# A minibinder for ribonuclease VapC

Our target is ribonuclease VapC from an unclassified Candidatus Bathyarchaeota.

Target sequence: MTAMVLDASSLLLLIKSRGPEAANALKDAATVPLAGYEVGNALRTSVQVHHEMAPDTAETTLGNIHTCLKYMKIVDQSSLQAMTETLRTSLKHGLTYYDAAYLAVALSLGAPLITDDRHLAEAARRAGIQTADMASLTA

Starting binder sequence: SKIKKEVEKMSEKETTEELKKLLVGKFGIDKKAVDSKLKKLSKEDKKAVLEVVKSLVKMVEKGEIDKDLGKALSMFALQEEVDKNQ

Modelled complex:
Amino acid sequence: MTAMVLDASSLLLLIKSRGPEAANALKDAATVPLAGYEVGNALRTSVQVHHEMAPDTAETTLGNIHTCLKYMKIVDQSSLQAMTETLRTSLKHGLTYYDAAYLAVALSLGAPLITDDRHLAEAARRAGIQTADMASLTA
Amino acid sequence: SKIKKEVEKMSEKETTEELKKLLVGKFGIDKKAVDSKLKKLSKEDKKAVLEVVKSLVKMVEKGEIDKDLGKALSMFALQEEVDKNQ
């Protein structure tokens, strides 16, 4: 049974700040394949735009994030049915397709959505999905 | 906690050596990377990291998580503490 759906930023906050709590949470958490792309791009930005991370550090960090993702349920969204449901969610709530991917999975699993994106959280609440941000769960 | 009480009693030298024993010895993390990151931390910050790392090692020993996950989360805990000191 899935306890929560994490967007990419919430996953990163969980694994950076919670140690043993992250270990326990990851096995009951879900996300979407998009989270991997968002993580990869965040590492690129840290190297290329902000110059705050060396390339080899980014690769090591990516490997560690991948290890964490392996403990999660990654919900496939490549079927026409899943893509259609995601598009409908996007149009109904005024979300990008990317944000709607997270909400669509939360709806399909009946699980809370953990995000600090206000627009996504508001859409989730309108759809009957409980929301929280990672900071409120860790306080 | 029991781990917190144990770590509170340790000197900085003891804390540093225990961190190296766990991060390099147990988890196989690169020694130069660990040494470099530990130099950036105060005694108090090293203790905070050690509490997390000891907890993760205990979880690995109990079979609650595997070694790879324990290593990944230990590296995140170390790096997060370094980032707070920048």
């Amino acid at each position: 049974m899935t306890a929560m759906v994490l967007d990419a930023s919430s996953l990163l906050l969980l694994i950076k700040s919670r140690g043993p709590e992250a270990a326990n949470a990851l096995k009951d958490a879900a996300t979407v394949p998009l989270a991997g792309y968002e993580v990869g791009n965040a590492l690129r930005t840290s190297v290329q735009v902000h110059h705050e991370m060396a390339p080899d550090t980014a690769e090591t960090t990516l490997g560690n994030i991948h290890t964490c993702l392996k403990y999660m349920k990654i919900v496939d969204q490549s079927s026409l049915q899943a893509m259609t449901e995601t598009l409908r969610t996007s149009l109904k709530h005024g979300l990008t397709y990317y944000d709607a991917a997270y909400l669509a999975v939360a709806l399909s699993l009946g699980a809370p959505l953990i995000t600090d994106d206000r627009h996504l959280a508001e859409a989730a609440r309108r759809a009957g999905i409980q929301t929280a941000d990672m900071a409120s769960l860790t306080a | 906690s029991k781990i917190k009480k144990e770590v509170e009693k340790m000197s900085e030298k003891e804390t540093t050596e225990e961190l190296k024993k766990l991060l390099v010895g147990k988890f196989g993390i690169d020694k130069k990377a660990v040494d470099s990151k530990l130099k950036k931390l105060s005694k108090e910050d090293k203790k905070a990291v050690l509490e997390v790392v000891k907890s993760l090692v205990k979880m690995v020993e109990k079979g609650e998580i595997d070694k790879d996950l324990g290593k990944a989360l230990s590296m995140f805990a170390l790096q997060e503490e370094v980032d707070k000191n920048q």

Every structure and change in binding here is a computer prediction, and none is measured in an experiment.

## Helices 4 and 5 of the binder

We begin with Ser55→Val, Leu56→Tyr, Leu69→Gly and Leu73→Ala in the binder, and computed binding falls sharply. In the parent, our best design so far, Ser55 and Leu56 rest on the target's Pro20. Leu69 lies against target Cys68 and Tyr71, and Leu73 against target Ile15, Ala22 and Ala23. The variant cannot be placed reliably, perhaps because shrinking two leucines removes so much nonpolar surface.

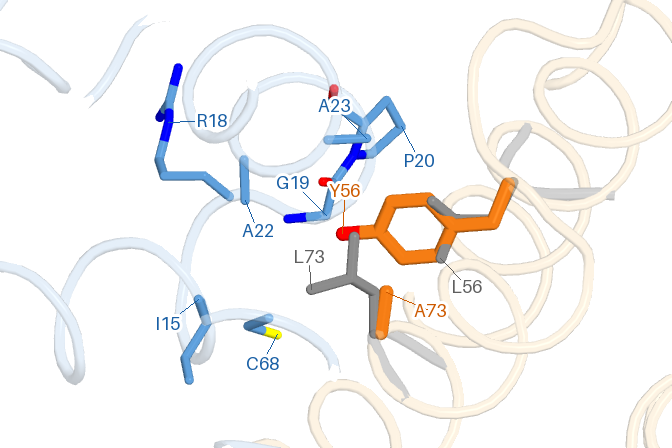
Leu56→Tyr and Leu73→Ala, laid onto the parent's pose near target Pro20, Ala22 and Ala23, with old side chains gray, new ones orange and target residues blue. Each close-up shows one of several predicted models, with close polar atoms joined by dashes; the description keeps to bonds found in a majority of the models.

Round 2 tries Asp68→Ala and Leu69→Phe on helix 5. Again computed binding goes far down, with no dependable pose. The binder's Asp68 only grazes target Thr67 in the parent, so the likelier cause is a rigid ring fitting poorly where leucine meets target Cys68 and Tyr71.

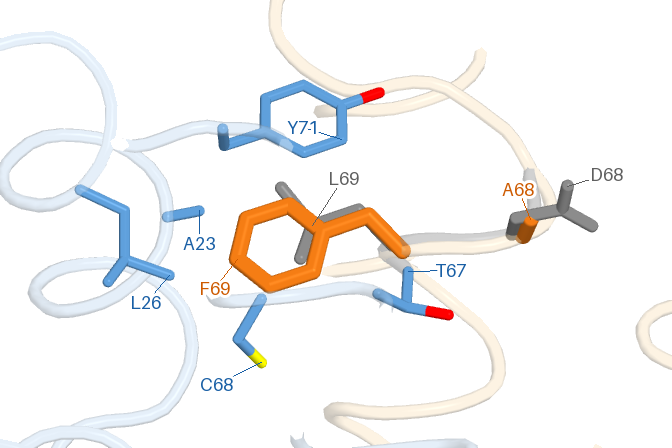
Leu69→Phe and Asp68→Ala, laid onto the parent's pose beside target Thr67, Cys68 and Tyr71.

With Ser55→Glu and Glu80→Asn, computed binding goes up in round 3, giving us a new parent. Binder residue 55 stays against target Pro20, and residue 80 against target Lys16. Notice that we lose an acid beside a lysine and still come out ahead. The contacts, with their partners unchanged, do not explain why.

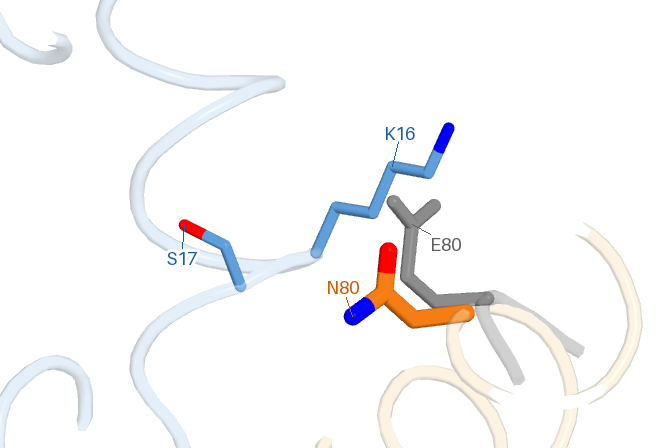
Glu80→Asn beside target Lys16 and Ser17.

Round 4 brings Thr16→Val, Val52→Ile and Phe76→Met. Computed binding rises again, and all three carry forward. On the binder's helix 2, residue 16 stays off the interface, while on helix 4 the longer Ile52 settles onto target Pro20, which valine only brushed.

Met76 keeps phenylalanine's partners: target Ile15, Lys16, Thr61, Asn64 and Ile65. Nearby, the binder's Leu73 now reaches target Gly19 and Cys68, and its Met75 reaches target Asn64. A flexible methionine may let helix 5 seat better, though the credit belongs to the group.

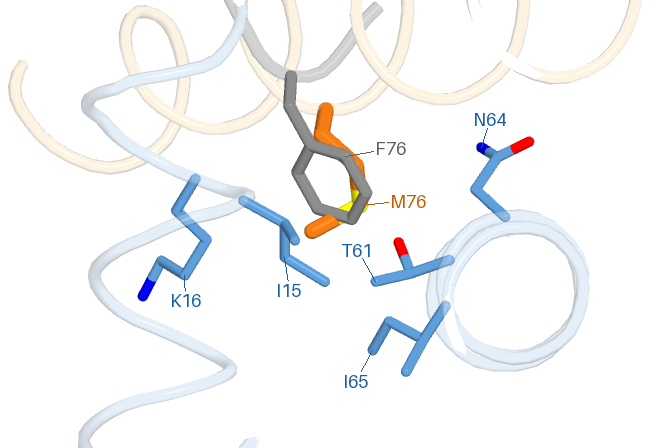
Phe76→Met among target Ile15, Lys16, Thr61, Asn64 and Ile65.

Next come Thr15→Val, Met75→Ala, Met76→Phe and Asn80→Glu, and computed binding drops steeply. Binder residue 15 has no lasting target contact either way. Ala75 hardly reaches target Asn64, and Phe76 lets go of target Lys16 and Thr61. Glu80 loses the hydrogen bond that asparagine makes to the Lys16 backbone in this parent, and the binder's Ile52 leaves target Pro20. Together, this suggests a loosening across both helices.

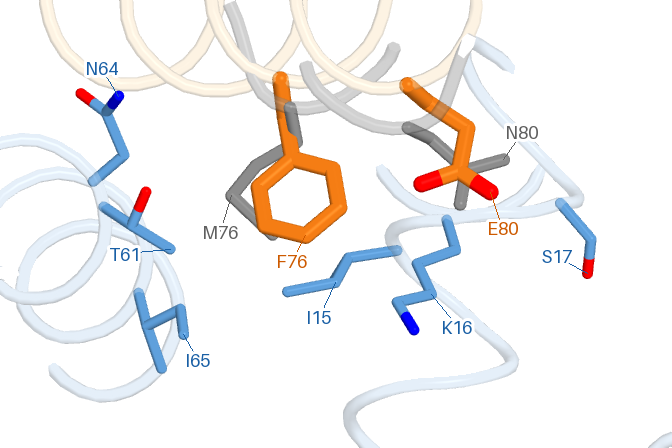
Met76→Phe and Asn80→Glu near target Ile15, Lys16, Thr61 and Ile65.

## The connecting loop and its neighbours

Round 6 pairs Glu64→Lys in the binder's loop with Val82→Ile on helix 5. Computed binding holds about level, so we keep the parent. Neither position has a steady target contact before or after, which may be why even a charge reversal matters so little. The binder's Met75 slips off target Asn64 at no evident cost.

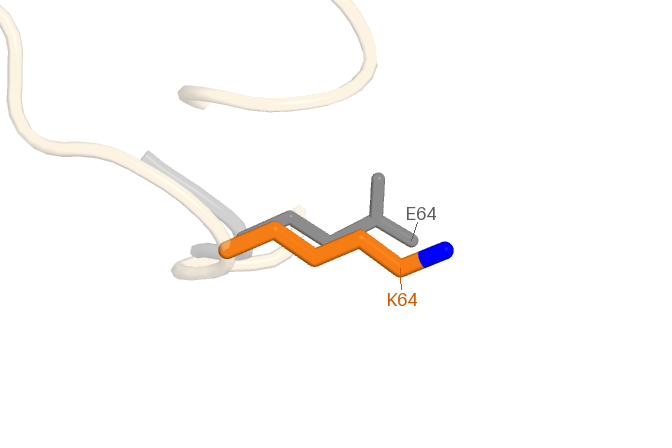
Glu64→Lys, with no target residue close enough to draw.

For Met59→Phe, Leu69→Gly, Met75→Leu and Asn80→Phe, round 7 gives a large fall in computed binding. Phe59 adds target Asn24 to methionine's partners, Pro20 and Ala23, and Leu75 stays on target Asn64. But Gly69 trades leucine's packing against target Cys68 and Tyr71 for a backbone hydrogen bond to Tyr71, and Phe80 cannot hydrogen-bond as asparagine does. The binder's Leu73 also loses target Ile15. New contacts around the loop apparently fail to compensate.

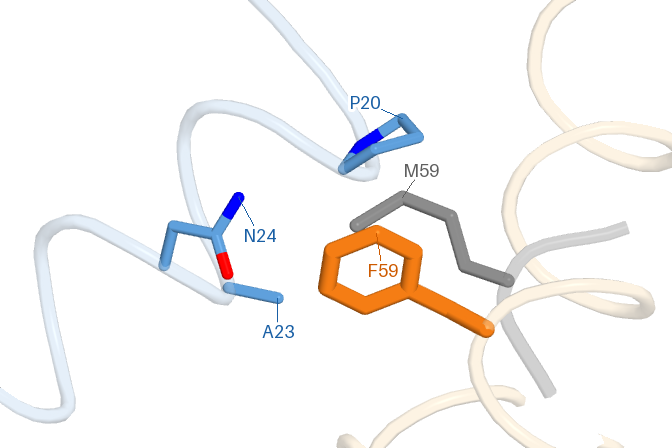
Met59→Phe beside target Pro20, Ala23 and Asn24.

Round 8 combines Thr15→Val, Ile65→Val, Met75→Gly and Asp83→Glu. Up goes computed binding, and this becomes the parent. The binder's Val15 remains off the interface, its Val65 keeps isoleucine's contact with target Ala23, and Gly75 all but gives up target Asn64.

Look at binder position 83. Aspartate only skims target Met53, whereas glutamate, one carbon longer, forms a salt bridge with target Lys16. That is a plausible source of the gain, although it is never tested alone.

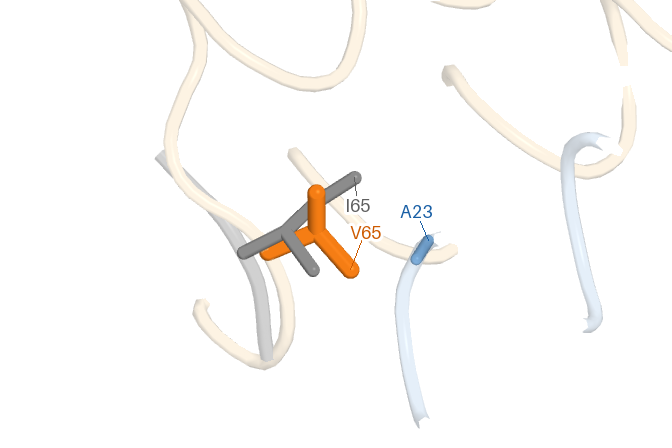
Ile65→Val beside target Ala23.

## Helix 5 along the target's Thr61 to Tyr71

Ala72→Thr and Gln86→Leu send computed binding far down in round 9. Thr72 keeps alanine's partners, target Asn64 and Thr67, but the binder's Leu73 loses target Cys68, and its Met76 loses target Lys16 and Thr61. The branched threonine may wedge the helices apart. At the binder's tip, leucine also forfeits glutamine's hydrogen bond to the backbone of target Glu52.

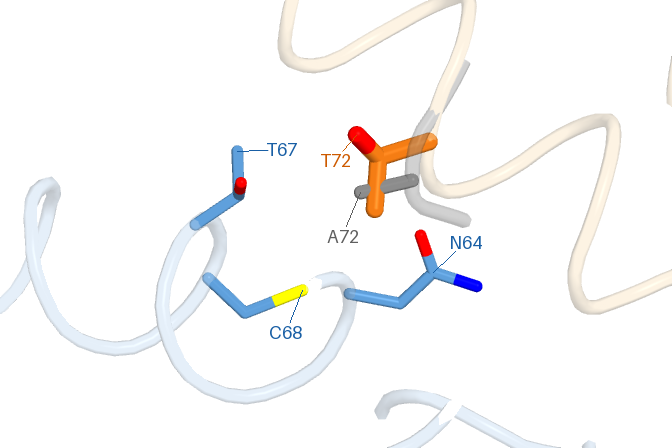
Ala72→Thr beside target Asn64, Thr67 and Cys68.

Round 10 tests Ala72→Ser, Leu73→Phe and Gln79→His, and the loss in computed binding is again large. Locally, things look attractive: Ser72 hydrogen-bonds to target Asn64, Phe73 adds target Leu26, and His79 leans on target Thr57, which glutamine scarcely reached. Yet the binder's Met76 again loses target Lys16 and Thr61, and its Met59 shifts from target Ala23 to Asn24. Extra bulk may be displacing a better fit.

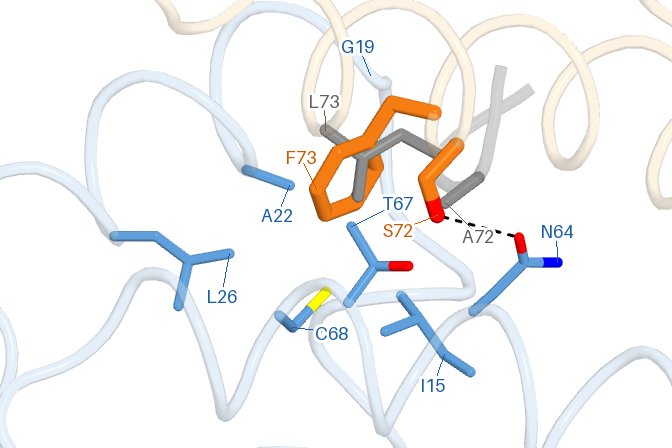
Leu73→Phe and Ala72→Ser near target Ala22, Leu26, Asn64 and Thr67.

When round 11 makes Asp66→Gln and Met76→Phe, computed binding goes down. In the binder's loop, Gln66 still touches target Tyr71 but lacks aspartate's hydrogen bond. The binder's Asp68 picks up a bond to that tyrosine and a salt bridge to target Lys70. Phe76 keeps methionine's partners, yet binder Ile52 leaves target Pro20 and binder Leu73 leaves target Cys68. This reverses gains from round 4, supporting the inference that methionine helps its neighbours fit.

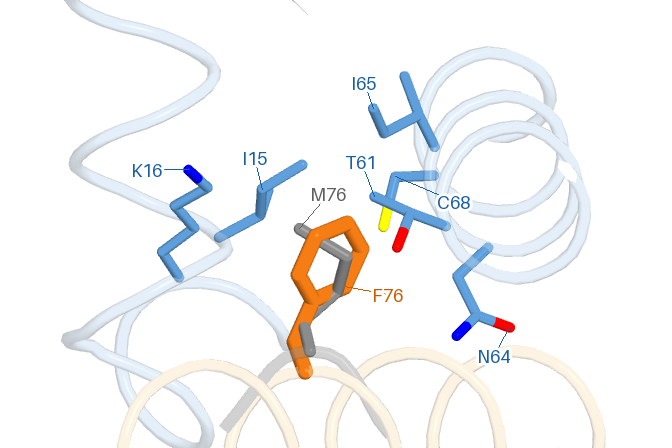
Met76→Phe among target Ile15, Lys16, Thr61, Asn64 and Ile65.

In round 12 we have Asp68→His, Gly75→Ser, Ala77→Glu and Glu83→Gln. Computed binding plunges, and the binder's placement becomes uncertain. In the parent, the first three only skirt the target, near Thr67 and Tyr71, Asn64, and Lys16 respectively. The neutral Gln83 cannot keep the salt bridge to target Lys16, which may contribute, but we cannot separate the four substitutions.

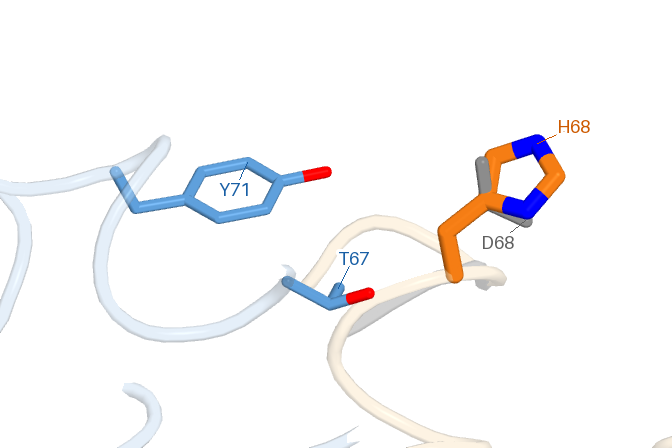
Asp68→His, laid onto the parent's pose near target Thr67 and Tyr71.

Round 13, Ala72→Asn with Leu73→Tyr, takes computed binding sharply down and yields no trustworthy pose. The parent's Ala72 sits against target Asn64 and Thr67, and its Leu73 nestles among target Ile15, Gly19, Ala22, Ala23 and Cys68. Both replacements are larger and more polar, so crowding and a buried hydroxyl are reasonable suspects.

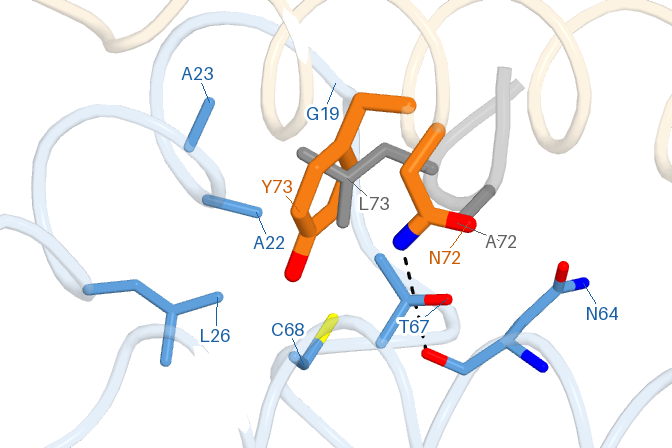
Leu73→Tyr and Ala72→Asn near target Ala22, Ala23, Asn64 and Thr67.

## The surfaces around target Pro20, Lys16 and Tyr71

Ile52→Phe, Glu55→Trp, Leu69→His and Asn80→Gln make up round 14. Computed binding falls a long way, leaving the complex unresolved. Two big rings replace binder side chains that rest on target Pro20, a polar ring replaces the leucine against target Cys68 and Tyr71, and the amide beside target Lys16 lengthens. Any of these could spoil the fit.

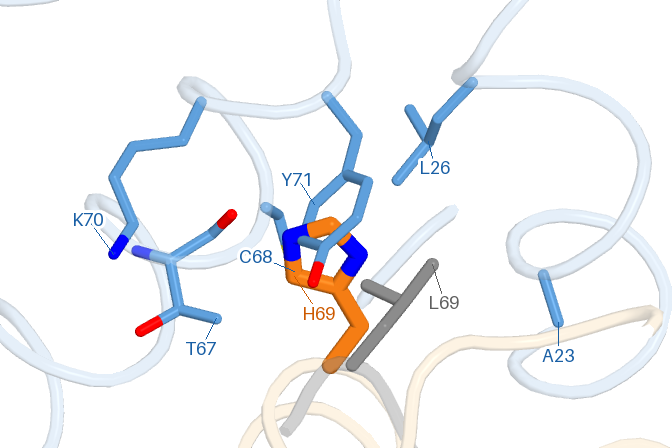
Leu69→His, laid onto the parent's pose near target Cys68 and Tyr71.

Round 15 introduces Met59→Leu, Met76→Lys, Ala77→Tyr and Gln79→Thr, with a steep decline in computed binding and no reliable pose. In the parent, Met59 covers target Pro20 and Ala23, while Ala77 and Gln79 are marginal. I would suspect Lys76 most, since it brings a positive charge to a site lined by target Ile15 and Ile65, next to Lys16.

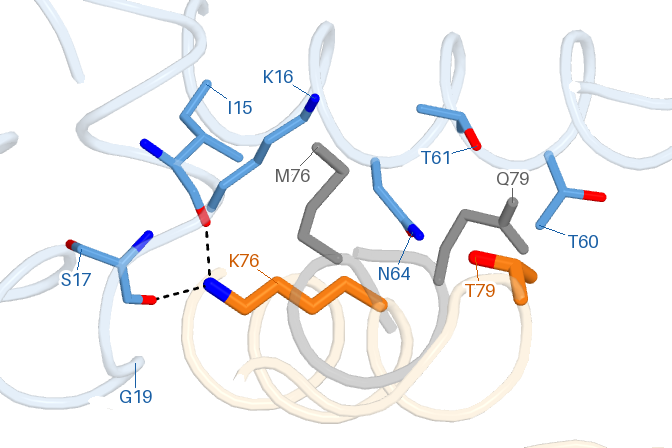
Met76→Lys and Gln79→Thr near target Ile15, Lys16, Thr61 and Asn64.

After Leu56→Gln, Asp68→Asn and Gly75→Lys in round 16, computed binding is far lower, and the docking is doubtful. Glutamine puts a polar group where the binder's Leu56 covers the nonpolar ring of target Pro20, which could be costly. The other two positions have only glancing contacts in the parent, and these explain little.

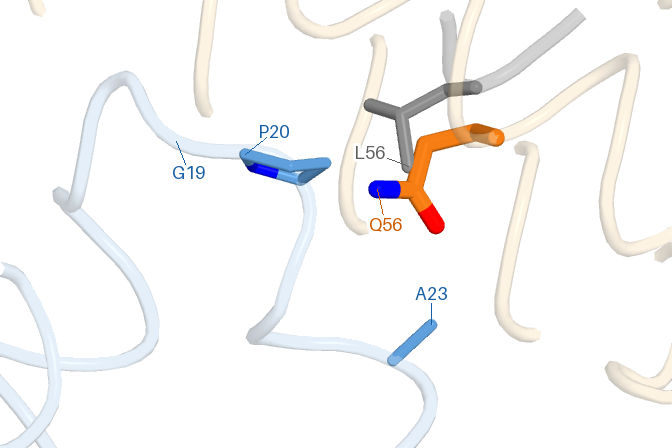
Leu56→Gln near target Gly19, Pro20 and Ala23.

Round 17 makes Lys37→Tyr, Leu56→Phe, Leu69→Arg and Ala77→Leu. Computed binding goes down heavily, without a credible pose. The parent's Lys37, on helix 3, and Ala77 merely graze target Thr57 and Lys16. Phe56 adds bulk at target Pro20, and Arg69 puts a charge where leucine meets target Cys68 and Tyr71. Leucine's size and nonpolar shape probably suit both sites better.

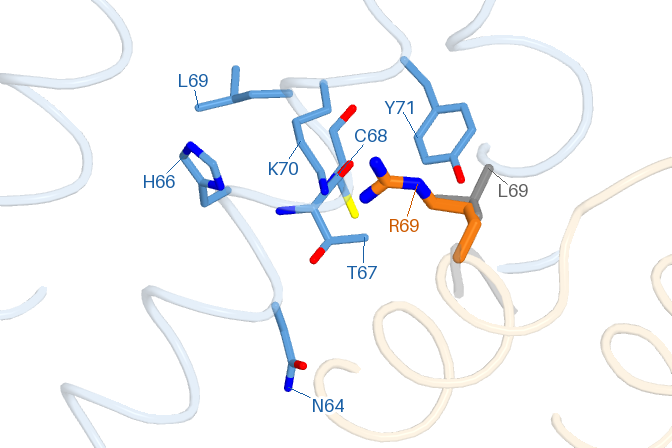
Leu69→Arg, laid onto the parent's pose near target Cys68, Lys70 and Tyr71.

## What this target wants

The best design is the one from round 8, which also carries the substitutions of rounds 3 and 4. Its computed binding is far above the start's, and its interface is predicted with confidence.

Final binder sequence: SKIKKEVEKMSEKEVVEELKKLLVGKFGIDKKAVDSKLKKLSKEDKKAVLEIVKELVKMVEKGEVDKDLGKALSGMALQNEVEKNQ

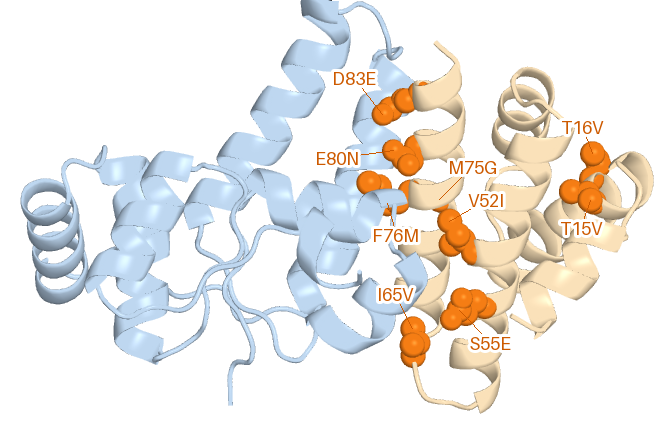
The final complex, with the target pale blue, the binder pale orange and side chains that differ from the start as orange spheres.

The predictions favor a nonpolar centre of moderate bulk on the binder's helix 5: Leu69 against target Cys68 and Tyr71, a small Ala72 against Asn64 and Thr67, Leu73 among Ile15, Ala22 and Ala23, and a flexible Met76 between Ile15 and Ile65. The binder's Ile52, Glu55, Leu56 and Met59 surround target Pro20, with Met59 and Val65 covering target Ala23.

At the edges, they favor polar side chains with the right reach: Asp66 hydrogen-bonding to target Tyr71, Asn80 beside target Lys16, Glu83 forming a salt bridge to that lysine, and Gln86 bonding to the backbone of target Glu52.

They disfavor aromatic rings or charges in place of the binder's interface leucines and Met76, shrinking Leu69 or Leu73, and anything larger than alanine at 72. Because every substitution comes in company, these preferences are inferences. And as round 10 shows, new contacts can accompany lower computed binding, so always check what the neighbouring residues give up.